A nanobody against the transcriptional regulator YdeE

The surface this nanobody covers on YdeE, a transcriptional regulator from Bacillales, consists of a helix bearing a histidine and several acidic side chains, with aromatic residues in the loops alongside. Every structure here is a model, and every verdict on binding is a prediction drawn from it, with nothing measured.

The target sequence: MMLLDDIEIVMKPEIKLVGYQAQASLNEDIQGNIVRNLRAKLKLDAPHVPNMKDAGMYLIQIYPDVEWTPDVVFTHIVAIEVQESQQIAEQMITHTVPAGRFIRFIHAGSEAEIDETYHAVNDWLVNNGYDEPRAFDMEHWAEAMLSGEEETQIQIYVPI

The starting nanobody: QVQLQESGGGLVQAGGSLRLSCAASGRTDIILAIGWFRKAPGKEREFVAAIYWSSGNTYYADSVKGRFAFSRDNAKNTVYLQMNSLKPEDTAVYYCVANTNPMTALTTPKGYDYWGQGTQVTVSS

Residues are numbered sequentially along each chain, without an antibody numbering scheme. Each variant is made from, and compared with, the best design so far, called the baseline. Mutations are always in the binder.

1. What happens when L32H puts a histidine in CDR1, where leucine rests against the target's Asp115 and His119? The mutation is predicted to be very harmful. His32 only grazes Asp115, and the binder's Tyr52 and Asn101 lose their hydrogen bonds to His119, although CDR3 finds other contacts along the helix. A polar, rigid ring probably fits this space less well than leucine does.

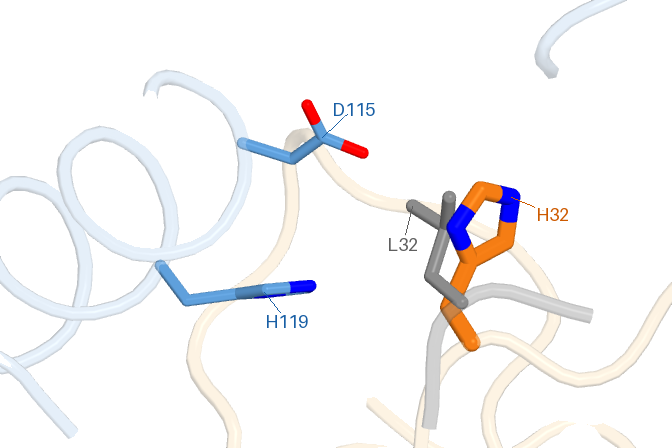
L32H beside target Asp115 and His119, with the old side chain gray, the new one orange and target residues blue. Only one of the repeated predictions is pictured each time, with dashes for its possible hydrogen bonds; the text follows the consensus of the predictions, so the two can differ.

2. In CDR2, Asn57 hydrogen-bonds to target Glu116, while in CDR3, Leu106 lies against target His119 and bonds through its backbone to Asp123. How do N57Q and L106A fare together? The predicted effect is negative. Gln57 leaves Glu116, and Ala106 keeps the backbone bond but no longer reaches His119. New bonds from binder Ser54 and Ser55 to Glu116 apparently do not compensate. Either mutation could be responsible.

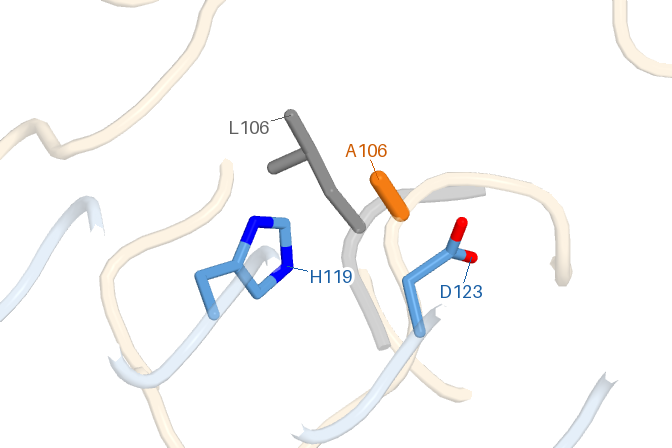
L106A with target His119 and Asp123.

3. Met103 in CDR3 sits against the target's Tyr63 and Trp68. What does a positive charge, M103R, do there? It is predicted to be beneficial, and the variant becomes the baseline. Arg103 hydrogen-bonds to target Gln61 and Tyr63, lies along Trp68 and Tyr118, and bonds through its backbone to Asn122. Its long stem seems to preserve methionine's contact with aromatic rings while its tip adds polar partners.

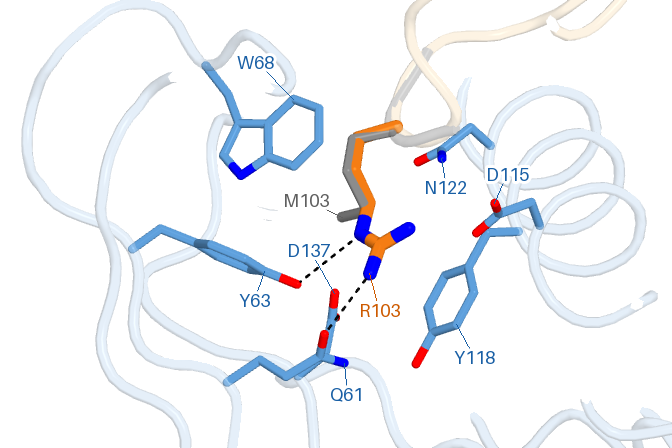
M103R among target residues including Gln61, Tyr63, Trp68 and Tyr118.

4. Next door, binder Pro102 nestles among target Leu26, Trp68 and Asp115. What follows from P102E? This is predicted to be strongly deleterious. The nanobody can no longer be placed reliably, so there are no new contacts to interpret. Plausibly the loop needs proline's rigidity, and a carboxylate would be poorly suited to hydrophobic neighbors and an aspartate.

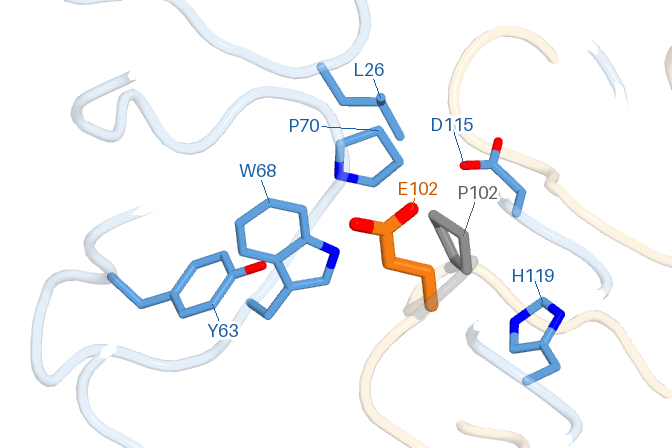
P102E with nearby target residues including Leu26, Trp68 and Asp115.

5. What about pairing I34V, at a CDR1 position with no lasting target contact, with A105S, where alanine touches target Asp123? The pair is predicted to be harmful. Ser105 gains a hydrogen bond to Asp123, but the backbones of binder Leu106 and Thr107 lose theirs, and Arg103 loses its bond to target Asn122. The new bond may come at the expense of the loop's seating, though a contribution from Val34 cannot be excluded.

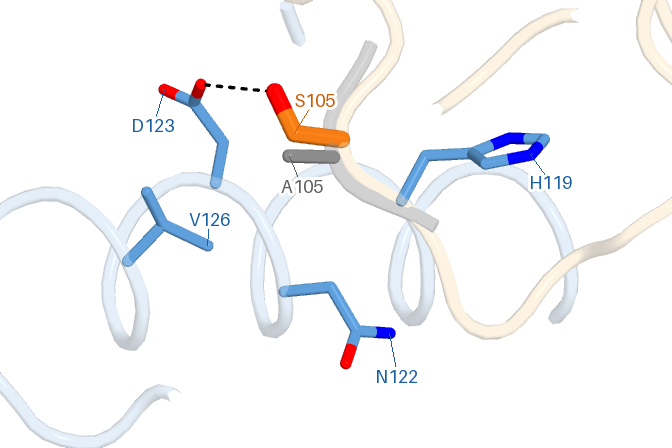
A105S facing target His119, Asn122, Asp123 and Val126.

6. Asn99 in CDR3 forms a hydrogen bond with target His119. How does N99H compare? Its predicted effect is strongly negative. His99 leans on His119 without that bond, and a new salt bridge from binder Arg27 to target Asp71 does not rescue the variant. The small amide probably offers a bonding geometry that the larger ring cannot reproduce.

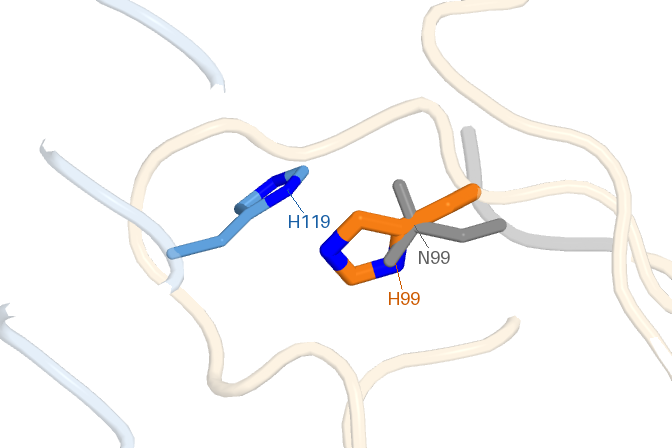
N99H next to target His119.

7. Suppose N99H comes with P102Y, replacing both the asparagine bonded to target His119 and the proline against Leu26, Trp68 and Asp115. What then? The combination is predicted to be very harmful, and no dependable bound arrangement emerges. Since N99H is costly alone, tyrosine's share is uncertain, although its bulk may disturb the loop further.

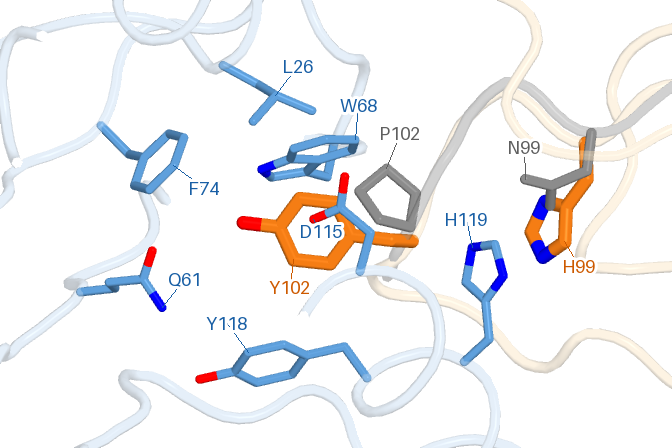
P102Y and N99H with target residues including Leu26, Trp68, Asp115 and His119.

8. Binder Leu106 touches target His119 and bonds through its backbone to Asp123. What is the effect of shortening it with L106V? The mutation is predicted to be deleterious. Val106 retains these contacts, but binder Tyr52 loses its hydrogen bond to His119. Leucine's reach may help organize the residues around that histidine, which would also fit the earlier variant carrying alanine.

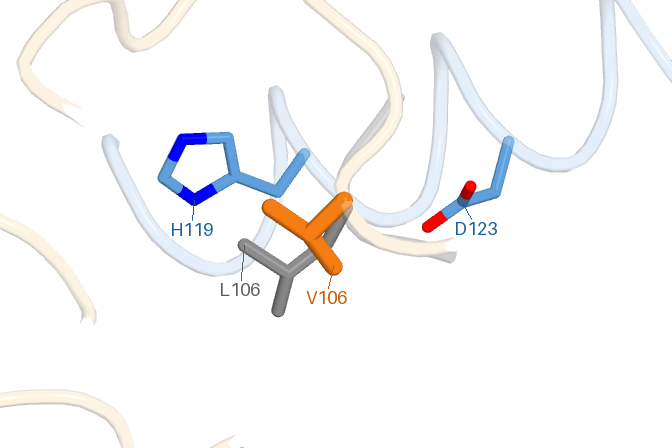
L106V beside target His119 and Asp123.

9. Binder Thr104 only brushes target Tyr118, His119 and Asn122, and Ala105 meets target Asp123. Where do T104S and A105P lead? Together they are predicted to be helpful, and both join Arg103 in the baseline. Ser104 remains peripheral, while Pro105 spreads across target Asn122, Asp123 and Val126. Binder Arg27 also gains a salt bridge to target Asp71. Proline's broader contact and constrained backbone are a plausible explanation, but this variant does not separate the mutations.

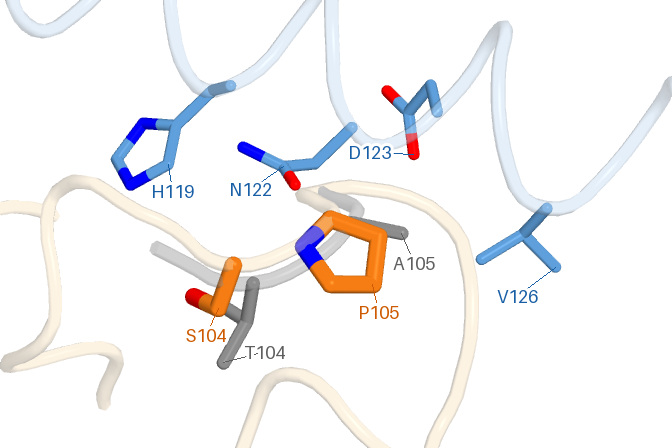
A105P and T104S with target His119, Asn122, Asp123 and Val126.

10. What if N101I replaces the CDR3 asparagine that lies against target Trp68 and bonds through its backbone to His119? The mutation is predicted to be neutral and is not kept. The nanobody shifts, bringing Ile101 and Pro102 against target Pro70, while binder Leu32 loses contact with His119 and Tyr52 loses its bond to it. Gains and losses appear to cancel, so a similar outcome can conceal a different interface.

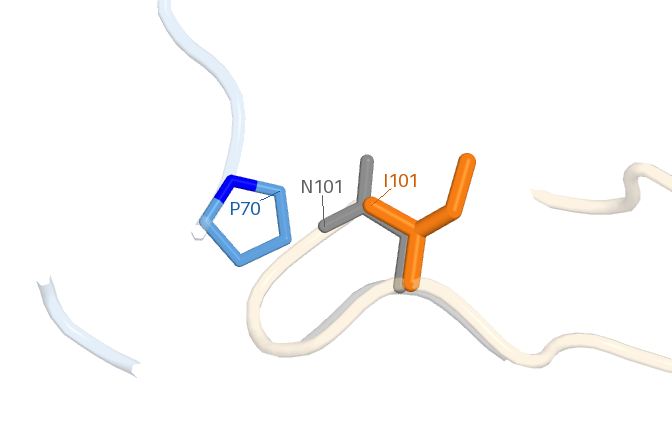
N101I near target Pro70, with the old binder laid onto the new pose.

11. In the baseline, Tyr59 of CDR2 hydrogen-bonds to target Glu116. How does the larger ring of Y59W fare? The predicted effect is negative. Trp59 settles against target Met1 instead, and binder Leu32, Asn99 and Asn101 each give up an interaction with target His119. Tyrosine's hydroxyl likely suits the glutamate, and accommodating tryptophan may unsettle the rest of the interface.

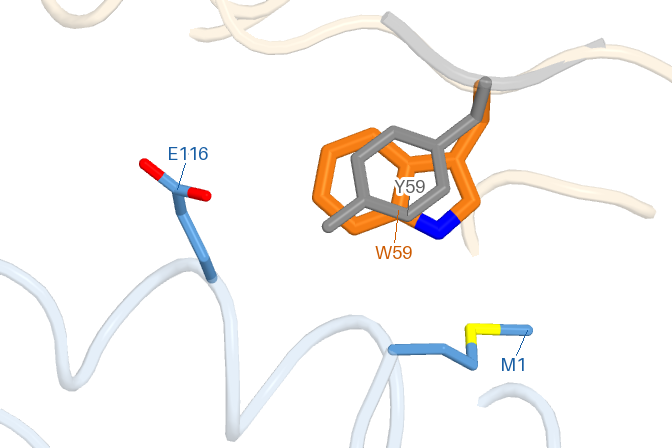
Y59W with target Met1 and Glu116.

12. Binder Pro105 covers target Asn122, Asp123 and Val126. What comes of P105S? It is predicted to be harmful. Ser105 touches and hydrogen-bonds to Asp123 but leaves Asn122 and Val126. With only this position changed, the comparison suggests that the ring's fit or stiffness is worth more than a hydrogen bond that must compete with water.

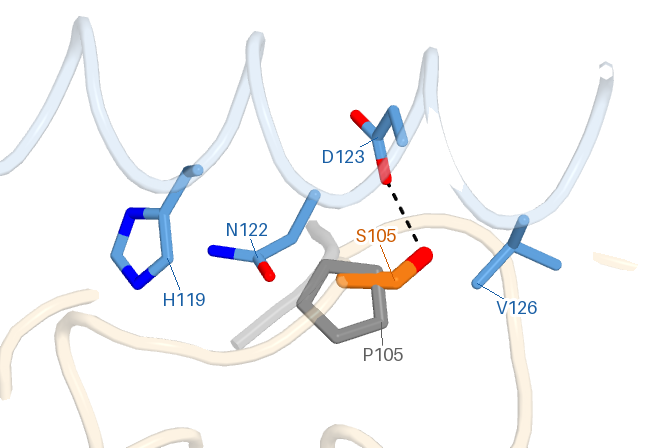
P105S opposite target His119, Asn122, Asp123 and Val126.

13. Ile30 in CDR1 rests on target Pro70. Does making it polar with I30Q matter? The mutation is predicted to be harmless, though without benefit, and isoleucine stays. Gln30 rests on the same proline, suggesting that this contact does not depend on an aliphatic side chain.

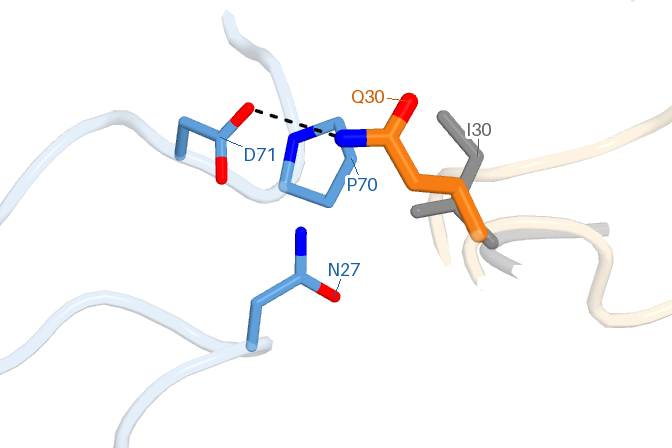
I30Q near target Asn27, Pro70 and Asp71.

14. Binder Arg103 now hydrogen-bonds to target Gln61, lies against Tyr118 and forms salt bridges with Asp115 and Asp137. What does R103M do in this setting? Restoring methionine is predicted to be strongly deleterious. Met103 contacts target Tyr63, Trp68 and Tyr118 and bonds through its backbone to Asn122, but cannot pair with the acids. As in the opposite swap, arginine's charged, hydrogen-bonding tip appears to make the difference.

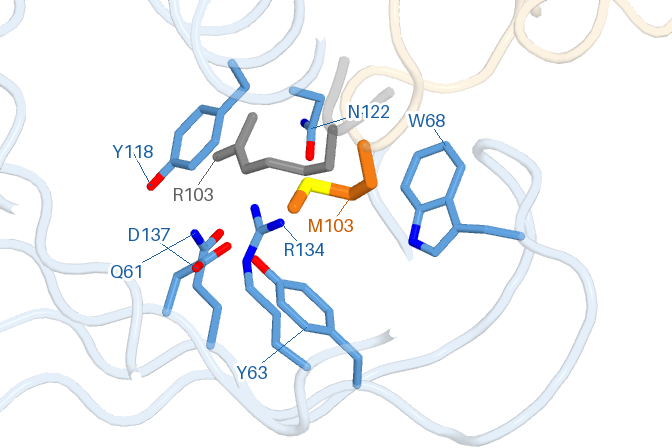
R103M among target residues including Gln61, Tyr63, Trp68, Tyr118 and Asp137.

15. And if I30F puts an aromatic ring where isoleucine touches target Pro70? The predicted effect is positive, and Phe30 enters the baseline. It extends over target Thr69, Pro70 and Asp71, while binder Thr100 gains contact with Pro70 and a backbone bond to Trp68. Binder Arg103 loses its interactions with target Gln61, Asp115 and Tyr118, so the wider coverage of the loop seems to outweigh those losses.

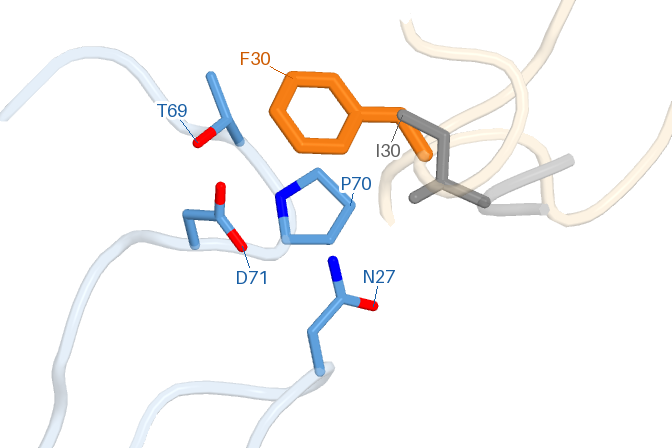
I30F with target Asn27, Thr69, Pro70 and Asp71.

16. With Phe30 lying across target Thr69, Pro70 and Asp71, what does the hydroxyl of F30Y change? The mutation is predicted to be neutral, so phenylalanine remains. Tyr30 covers the same residues and adds a hydrogen bond to Asp71. The ring probably does the useful work, with the new bond merely repaying the cost of displacing water.

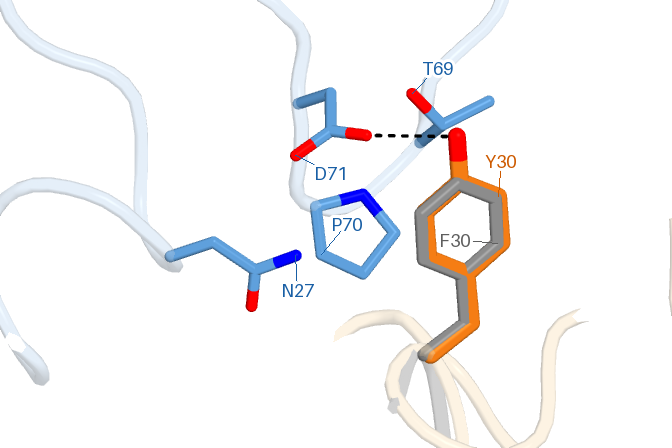
F30Y beside target Asn27, Thr69, Pro70 and Asp71.

17. Binder Tyr52 lies against target Glu116 and His119 and hydrogen-bonds to the latter, while Thr100 touches target Pro70 and bonds through its backbone to Trp68. What happens with Y52F and T100P? The pair is predicted to be very harmful. Pro100 keeps threonine's contacts, and Phe52 stays in place without the hydrogen bond, but binder Leu32 and Asn99 disengage from His119. The missing hydroxyl, a constrained CDR3 backbone or both may disrupt this network.

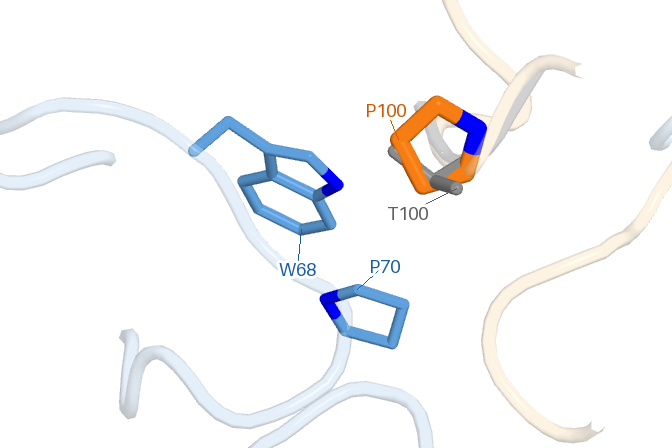
T100P with target Trp68 and Pro70.

18. Binder Thr107 sits against target Asp123, bonding to it through both side chain and backbone. How does T107R compare? It is predicted to be neutral, and threonine is retained. Arg107 keeps the contact and the backbone bond, loses the side-chain bond and forms no salt bridge. The backbone interaction may be what counts here.

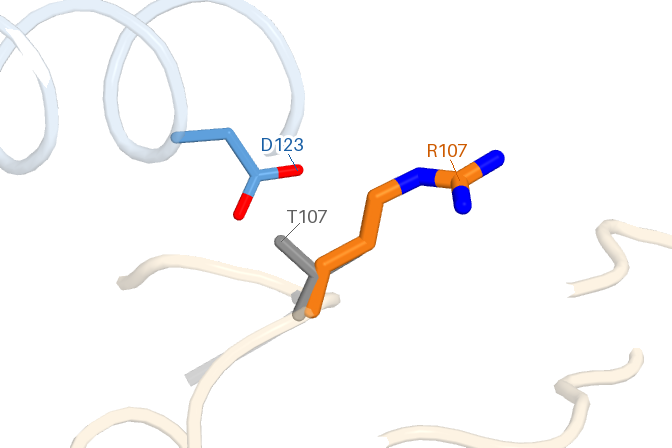
T107R next to target Asp123.

The best design carries I30F, M103R, T104S and A105P. It is predicted to bind far better than the starting nanobody, and its interface is modeled with confidence.

Its sequence: QVQLQESGGGLVQAGGSLRLSCAASGRTDFILAIGWFRKAPGKEREFVAAIYWSSGNTYYADSVKGRFAFSRDNAKNTVYLQMNSLKPEDTAVYYCVANTNPRSPLTTPKGYDYWGQGTQVTVSS

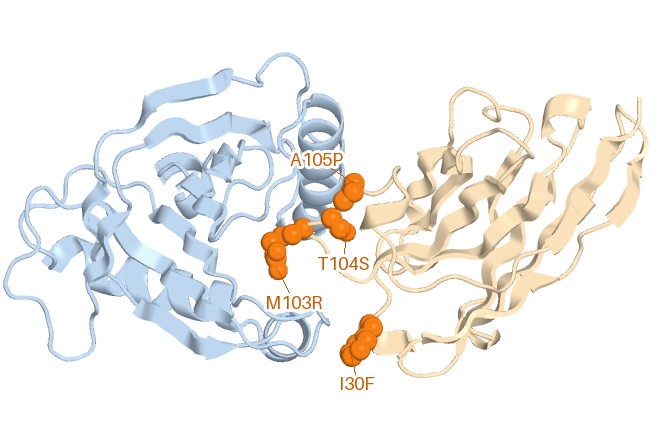
The final complex, with the target pale blue, the binder pale orange and side chains that differ from the start as orange spheres.

What, then, does this target want from a binder? The predictions favor a close network around target His119, with leucines at binder positions 32 and 106 and hydrogen bonds from Tyr52 and Asn99. Along the same helix, target Glu116 takes hydrogen bonds from Ser55, Asn57 and Tyr59 of CDR2, and target Asp123 takes them from the binder backbone at 106 and 107.

They also favor proline at binder position 102, beside target Trp68, and proline over serine at 105, against the helix. At 30, an aromatic ring suits the target loop around Pro70. At 103, arginine is preferred to methionine, although its partners vary between models and in the final one it simply lies against target Tyr63 and Trp68. Binder positions 101 and 107 tolerate the replacements tried.

The predictions argue against histidine at 32 or 99, glutamate at 102, tryptophan at 59 and a shorter side chain at 106. They also discourage gaining a hydrogen bond at the price of a close fit or of the contacts around target His119.